The target is a VCBS repeat-containing protein from Adineta steineri, possibly a single domain of it.

Target sequence: MLAVADVNSDNLPDIIVANYGSNNVGVLLNGGSGTFLAQTTYTTDTNPYSVAVADVNSDGKLDIVVANYGSNDVGVLLNAGTGTFLAQTIYASGTNPYSTAVADVNSDSKPDIIVANYGSNDVGVLIQC

Starting binder sequence: SLKNLSEANQDKLADAIAEVMAPIASEEDVKEIEKEAEENGIDYEKDKEDENYKKRLYKAAAKFFIKMGKIGPERFRINDIQ

Computed backbone of the complex, before any changes:
Amino acid sequence: MLAVADVNSDNLPDIIVANYGSNNVGVLLNGGSGTFLAQTTYTTDTNPYSVAVADVNSDGKLDIVVANYGSNDVGVLLNAGTGTFLAQTIYASGTNPYSTAVADVNSDSKPDIIVANYGSNDVGVLIQC
Amino acid sequence: SLKNLSEANQDKLADAIAEVMAPIASEEDVKEIEKEAEENGIDYEKDKEDENYKKRLYKAAAKFFIKMGKIGPERFRINDIQ
């Protein structure tokens, strides 16, 4: 699955893709006029299935959240500021996460991560402290 | 705990649950949630040809179960972590 968002603040939507078989996330920056730059890849844990793009650390830059289906975790790749991303931080999830979203669900102004887990048949809510 | 959320936060959580569940819901998953909705008198717009039908169904169901203090059916049990 993929996401579309402006990750380098140029007002052009970029493409973020989970490369399930290659264990990485691909970022294709929009070059304008219907063109995209060559994919830059960032290592994930096993079998990334889904990505969500949101500002998870409230620094005004869009970050990548990835559901790693094979390794039963969620990865967060923070934006370094120009549409390049830092190495992921891993958070445990239920079994076989395959869909994720970001929302502030307790009004503390800190975004939280919601993840659907196929293997454990539940939804996890990772509350940011 | 999530069960004491304000109504606005319950709506945000229900919306987020629908965002993660609707894209991955099988036809059988949808039928099960429809059954739960009917059994509990949950109101939602039932135009199945609308592309947002699954999201509306899941959001309505999630919001009801959050408000009632229940974790919901097995398919979207809500767990707090850190």

All structures here are computed rather than measured, as is every verdict on whether a substitution helps binding, harms it or leaves it alone.

The first variant, N9V with L13Q, is predicted to bind far worse than the starting design. In the binder's first helix, Asn9 lies against target Val105 and Asn106 and hydrogen-bonds to Ser107, while Leu13 also touches Val105. The variant cannot be placed reliably on the target. Losing a hydrogen-bonding side chain and putting a polar amide beside a valine could both contribute. The starting design remains the running best.

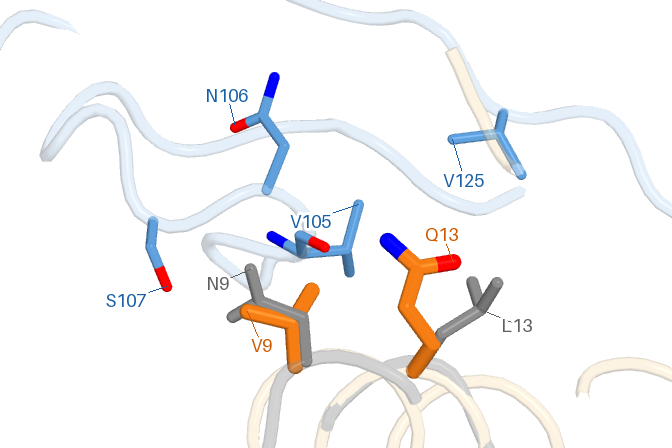
N9V and L13Q, laid onto the earlier design's pose near target Val105, Asn106, Ser107 and Val125, with old side chains gray, new ones orange and target residues blue. Dashes in these pictures mark polar contacts in a single prediction; some don't hold up in repeat predictions, and the text doesn't count them.

N9E with R77I is predicted to leave binding about the same. Binder Glu9 gives up target Val105 but keeps the hydrogen bond to Ser107, so either an amide or a carboxylate seems able to serve here. In the binder's strand, Arg77 only grazes the target, whereas Ile77 rests against target Asp122 and pairs its backbone with Val123. Neither substitution is kept.

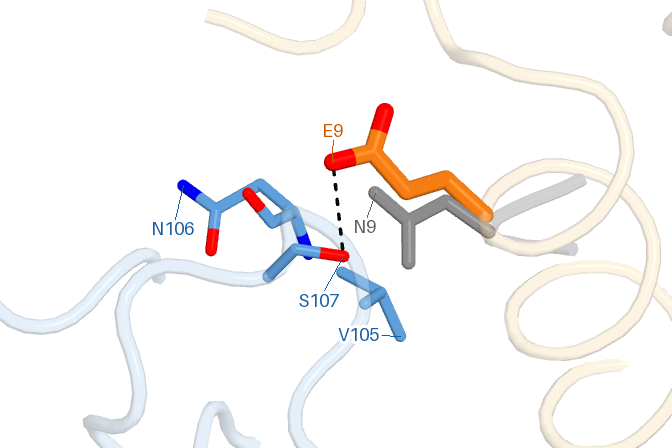
N9E beside target Val105, Asn106 and Ser107.

Combining V20N with F76W is predicted to weaken binding greatly. Binder Val20, in the first helix, nestles among target Ser99, Thr100, Ala101, Ile114 and Ala116, and its backbone hydrogen-bonds to Ser99. Binder Phe76, in the strand, only brushes target Val123. No dependable complex emerges. Asparagine plausibly suits the largely nonpolar pocket poorly, though the bulkier tryptophan may share the blame.

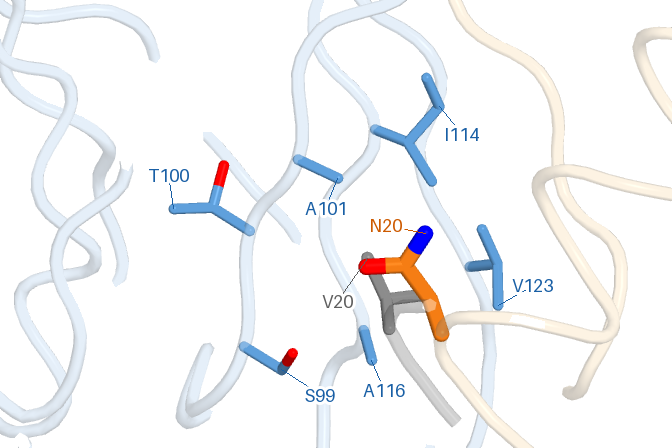
V20N among target Ser99, Thr100, Ala101, Ile114, Ala116 and Val123.

A16R with V20P is predicted to diminish binding sharply, and the binder's placement becomes uncertain. Binder Ala16 sits against target Ile114, where arginine would bring a long, charged side chain to a hydrophobic surface. Proline at 20 lacks the amide hydrogen that a helix needs and may distort this stretch. Either could explain the result.

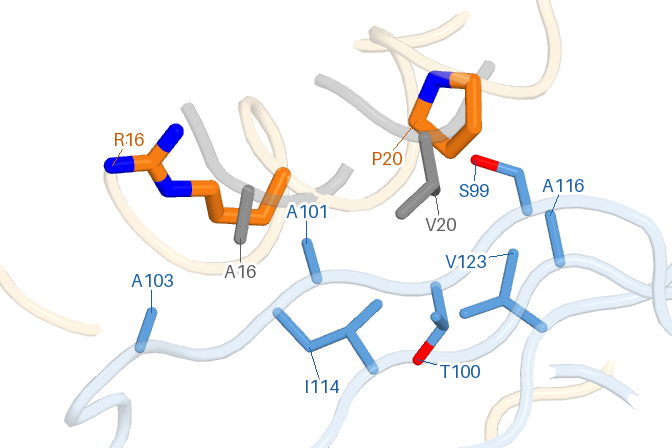
V20P and A16R near target Ser99, Ala101, Ala103, Ile114 and Ala116.

The variant carrying I24V and D80L is predicted to bind better. In the loop after the binder's first helix, Val24 touches target Tyr98 and Ser99 just as Ile24 does. In the strand, Asp80 has no steady partner, but Leu80 meets target Val125 and Ile127, a sensible match of hydrophobic side chains.

The pose also shifts: binder Glu19 reaches target Ala101, binder Arg77 hydrogen-bonds to the backbone of target Ser120, and binder Leu2 leaves target Val125. The leucine at 80 offers the more obvious explanation, but its effect is not isolated. Both substitutions enter the running best.

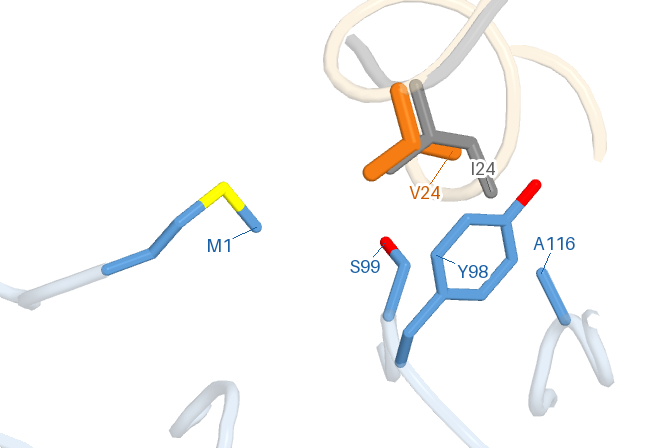
I24V beside target Met1, Tyr98, Ser99 and Ala116.

L13F with E74K is predicted to weaken binding. Binder Phe13 touches the same target residues as Leu13, Val105 and Val125, but binder Asn9 loses Val105, perhaps because the ring crowds that patch. In the loop before the binder's strand, Glu74 hydrogen-bonds through its backbone to target Asn121, while Lys74 merely leans on it. Binder Arg77 also loses target Ser120, and new contacts with target Tyr118 and Asp122 do not appear to compensate.

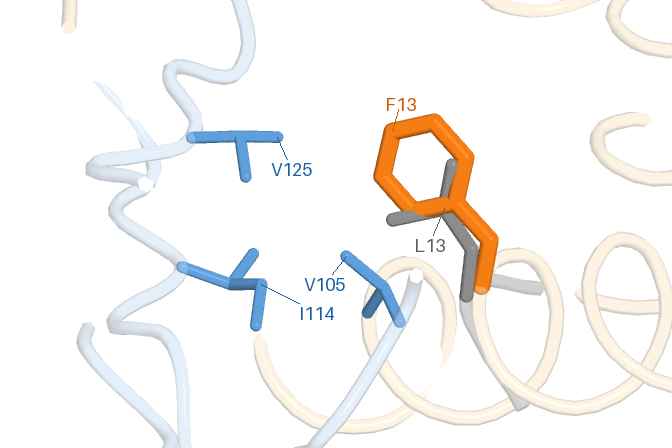
L13F near target Val105, Ile114 and Val125.

With A16V and V20E, the binder is predicted to bind worse. Binder Val16 retains the contact with target Ile114. Binder Glu20 hydrogen-bonds to target Ser99 and touches Ala101, but gives up Thr100, Ile114 and Ala116, as might be expected of a charged group avoiding a nonpolar pocket. Binder Glu19, Val24 and Leu80 also lose contacts, while Leu2 and Lys12 gain some.

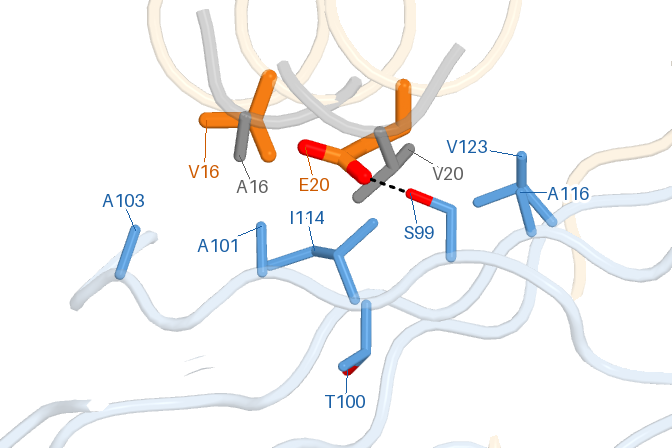
V20E and A16V near target Ser99, Thr100, Ala101, Ile114 and Ala116.

L5V together with I17R is predicted to bind much worse, with no trustworthy pose. Leu5, in the binder's opening loop, rests on target Asn106, and helical Ile17 lightly touches target Ile114 and Val123. Arginine would put a charge beside those hydrophobic residues and might disturb the binder's own packing, although the shorter side chain at 5 could matter too.

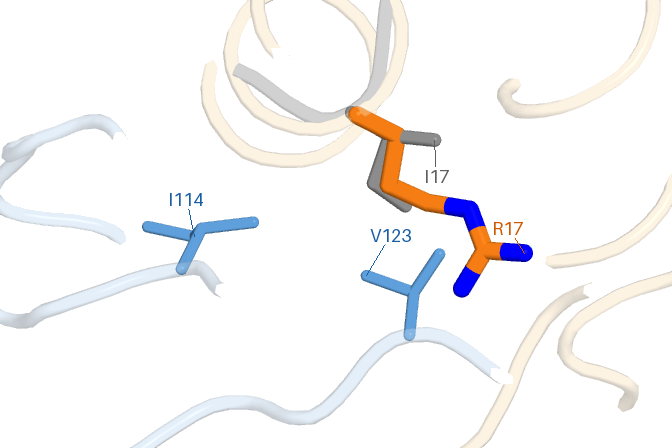
I17R, laid onto the earlier design's pose, near target Ile114 and Val123.

Pairing V20Y with N79K is predicted to diminish binding greatly. Tyrosine is probably too large for the pocket around binder Val20. Binder Asn79 hydrogen-bonds to target Asp122 and pairs its backbone with Val123 and Val125, so both the helix and the strand are altered at contact points. The variant finds no reliable pose, leaving their shares unclear.

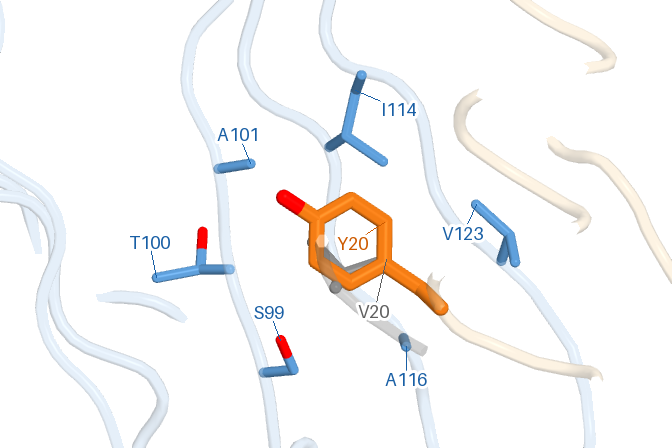
V20Y among target Ser99, Thr100, Ala101, Ile114, Ala116 and Val123.

R77I with L80V is predicted to preserve binding at about the same level. Binder Ile77 trades arginine's hydrogen bond to target Ser120 for contact with Asp122 and keeps the backbone pairing with Val123, which needs no particular side chain. The shorter Val80 only skims target Val125 and Ile127, while binder Gln82 gains target Cys129. Gains and losses may roughly cancel, and the running best is unchanged.

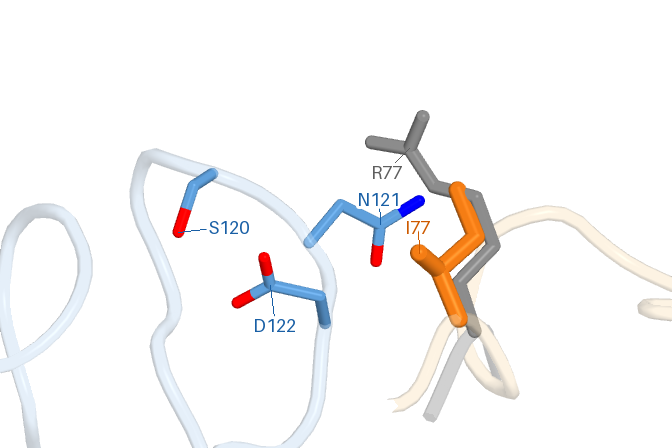
R77I beside target Ser120, Asn121 and Asp122.

K12N with V20Y is predicted to weaken binding severely, leaving no credible docked structure. Lys12, in the binder's first helix, makes only glancing contact with target Asp104, Val105 and Ser107. Tyrosine at 20 has now fared this way alongside two different partners, which strengthens the suspicion that its ring does not fit.

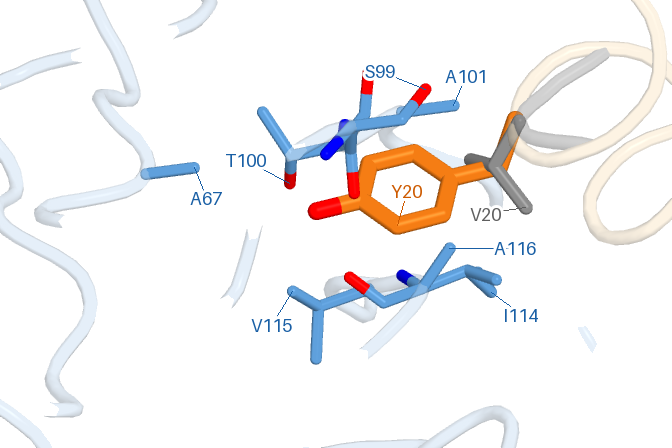
V20Y, laid onto the earlier design's pose, near target Ala67, Ser99, Ala101, Ile114 and Ala116.

The L13M and V20F variant is predicted to bind far worse, and its position on the target is unresolved. Methionine is a fairly mild replacement for binder Leu13 against target Val105 and Val125. Phenylalanine at 20 lacks tyrosine's hydroxyl yet does no better, suggesting that the pocket needs a small side chain as well as a nonpolar one.

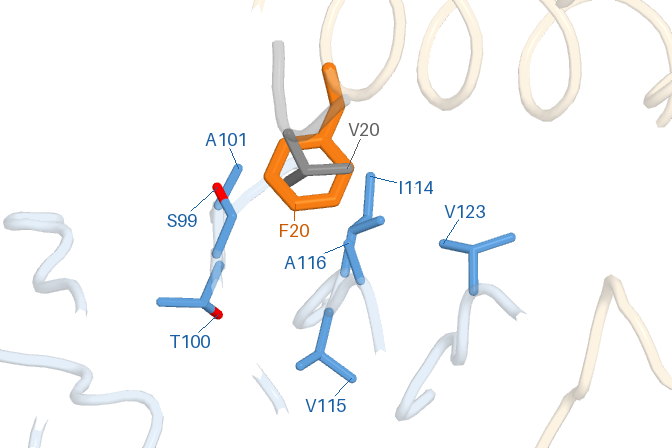
V20F among target Ser99, Thr100, Ala101, Ile114, Val115 and Ala116.

E74K with R77M is predicted to have little effect on binding. Binder Lys74 again replaces a backbone hydrogen bond to target Asn121 with simple contact. Binder Met77 loses target Ser120, touches Asp122 and stays paired with Val123. Meanwhile, binder Lys12 hydrogen-bonds to target Ser107, and binder Arg75 pairs with target Asn121. The pair is not kept, but the tolerance of Lys74 here points tentatively to Phe13 as the problem in the earlier L13F variant.

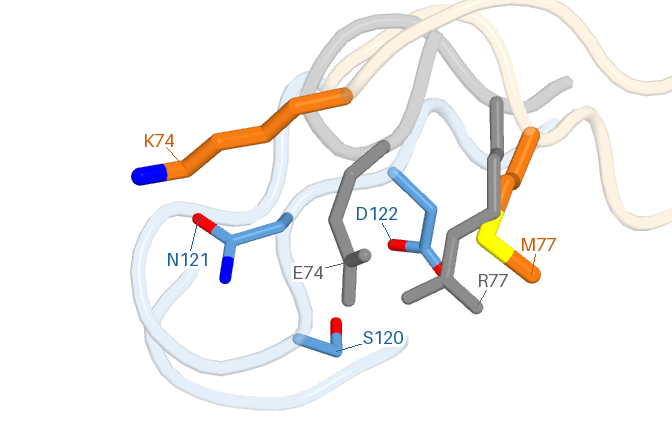
R77M and E74K near target Ser120, Asn121 and Asp122.

P73K with E74Y is predicted to boost binding greatly. Binder Pro73 has no lasting contact, whereas Lys73 lies against target Asn121. Where Glu74 offers only its backbone hydrogen bond, Tyr74 spreads across target Asn121, Asp122 and Val123 and hydrogen-bonds to Tyr98. A broad ring with a polar tip suits this mixed surface, and removing proline may free the loop to position it.

The strand's pairing rearranges too. Binder Arg75 now pairs with target Asn121 and Val123, binder Arg77 releases target Ser120, and binder Asn79 lets go of target Asp122 and Val123. In the helix, Lys12 gains a hydrogen bond to target Ser107. This variant becomes the running best, with the credit belonging to the pair.

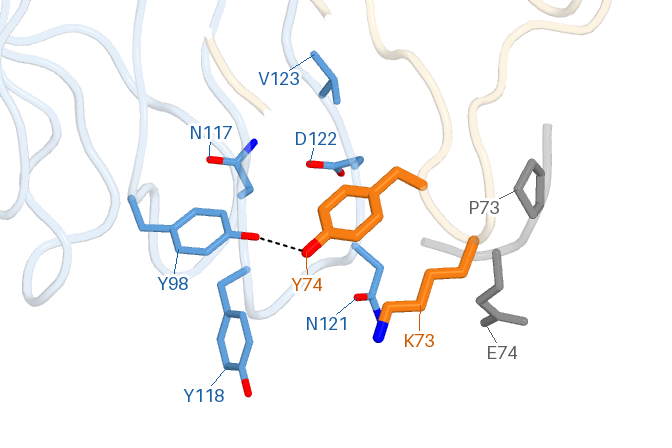
E74Y and P73K, with the old binder laid onto the new pose, near target Tyr98, Asn117, Tyr118, Asn121, Asp122 and Val123.

E19S with Q82M is predicted to bind much worse. Binder Glu19 rests against target Ala101, while the shorter Ser19 only grazes Ser99. At the binder's C-terminus, faint contact with target Tyr91 gives way to faint contact with Ile127 and Cys129. Binder Lys73 also loses target Asn121, and binder Tyr74 loses target Tyr98 and Asp122. Those losses may matter most, but the local contacts do not explain them.

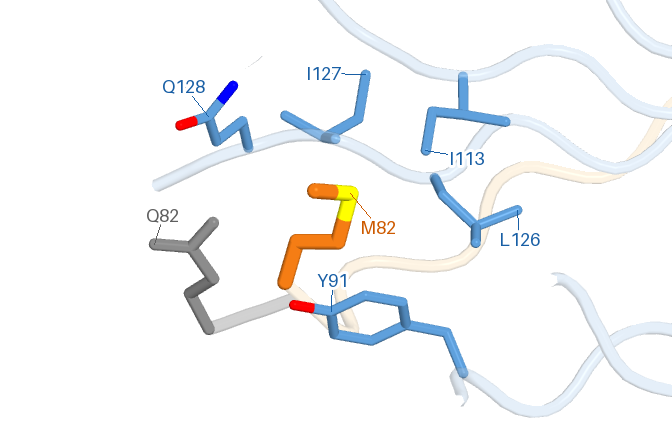
Q82M near target Tyr91, Ile113, Leu126, Ile127 and Gln128.

Introducing A16I and V24L is predicted to diminish binding substantially. Binder Ile16 adds target Ala103 to its Ile114 contact, but binder Leu24 keeps only target Tyr98, losing Met1 and Ser99. Between them, binder Val20 loses target Ile114 and binder Glu19 loses target Ala101. The extra bulk may prop the helix away from the surface.

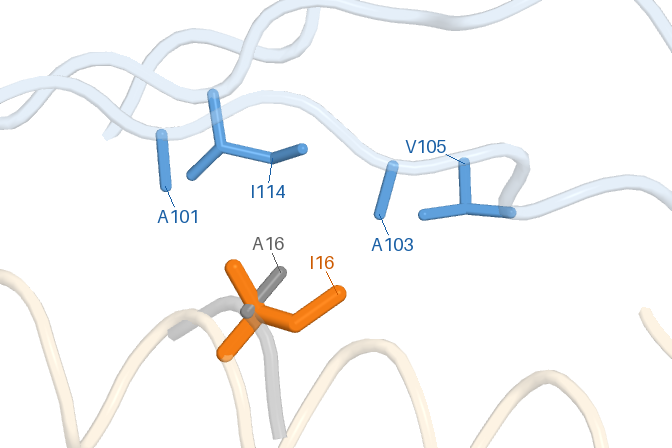
A16I near target Ala101, Ala103, Val105 and Ile114.

F65Y with K73P is predicted to weaken binding markedly. Position 65, in the binder's third helix, has no steady target contact with either ring. The restored proline loses target Asn121, and binder Tyr74 gives up target Tyr98 and Asp122, hydrogen-bonding to Asn121 instead. Binder Asn79 regains its earlier partners. This suggests that position 73 influences how the tyrosine and strand sit, though an internal effect of Tyr65 cannot be excluded.

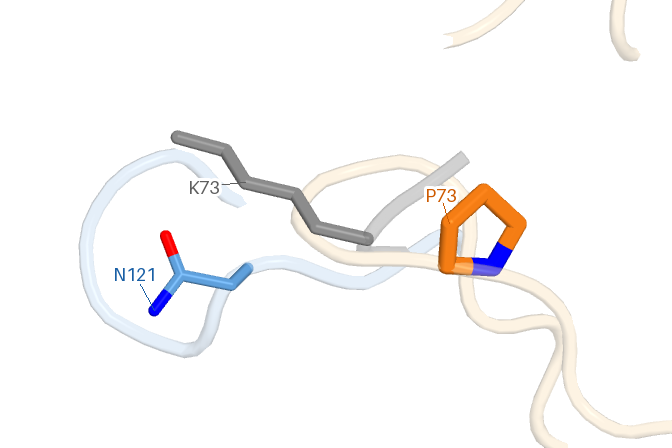
K73P beside target Asn121.

The variant with E19Q and F76H is predicted to bind far worse. Binder Gln19 keeps the contact with target Ala101. Binder Phe76 sits against target Val123, but in a shifted pose His76 lies by Ala92 and Leu126, hydrogen-bonds to the Ala92 backbone and pairs with Ile127. The strand appears to slip out of register, possibly because the more polar ring anchors it less well. Binder Lys73 and Tyr74 both leave target Asn121, and the hydrogen bond to Tyr98 disappears.

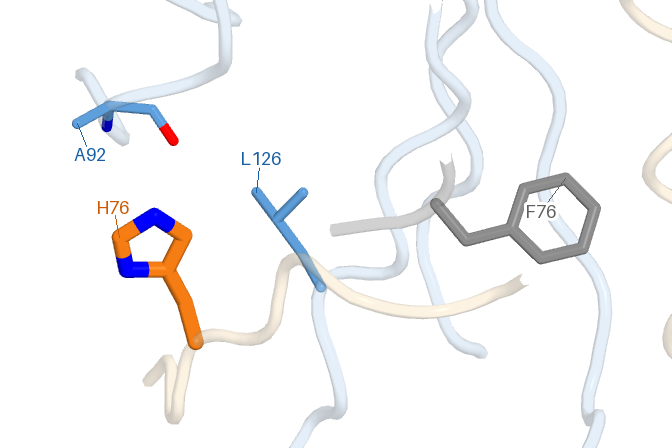
F76H, with the old binder laid onto the new pose, near target Ala92 and Leu126.

M21V with R77H is predicted to diminish binding sharply. Helical Met21 of the binder reaches target Val123, which the shorter Val21 only brushes. In the running best, binder Arg77 forms a salt bridge with target Asp122 and pairs with Val123 and Val125. His77 hydrogen-bonds to Asp122 but loses the salt bridge and the Val125 pairing, and binder Tyr74 again loses target Tyr98. Arginine was replaceable before the strand rearranged, so it may matter more now, or Val21 may be responsible.

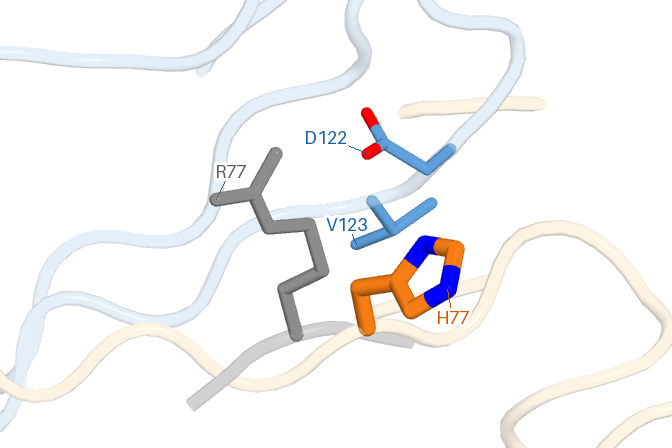
R77H beside target Asp122 and Val123.

The overall best design carries I24V, P73K, E74Y and D80L. It is predicted to bind far better than the starting design, with a confidently modelled interface.

Final binder sequence: SLKNLSEANQDKLADAIAEVMAPVASEEDVKEIEKEAEENGIDYEKDKEDENYKKRLYKAAAKFFIKMGKIGKYRFRINLIQ

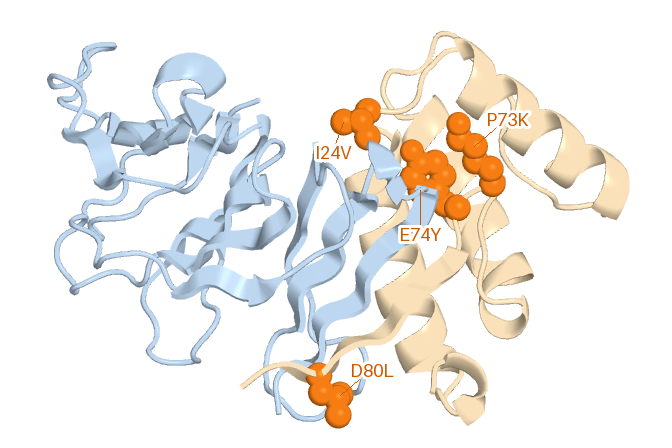
The whole final complex, with the target pale blue, the binder pale orange and the side chains that differ from the start shown as orange spheres.

The predictions favor a binder that lays a closely fitting helix on this target and runs a strand alongside it. On the helix, they favor small, nonpolar Val20 in the pocket around target Ala101, Ile114 and Ala116, with Ala16 close to Ile114. Binder Leu13 and Met21 cover target Val105, Val125 and Val123, and a compact Val24 meets target Tyr98. Position 9 suits a polar side chain that can hydrogen-bond to target Ser107.

Along the strand, the predictions favor backbone pairing from target Asn121 to Cys129. Supporting it are binder Phe76 against target Val123, binder Arg77 opposite target Asp122, and hydrophobic Leu80 and Ile81 by target Ile127 and Leu126. Just before the strand, they favor Lys73 with Tyr74, whose hydrogen bond to target Tyr98 is lost in several variants predicted to bind much worse.

Since all substitutions come in pairs, the warnings are inferences. The predictions argue against aromatic, polar, charged or proline residues at binder position 20, added bulk at 16, polar or aromatic residues at 13, proline at 73, and changes that pull the strand out of register.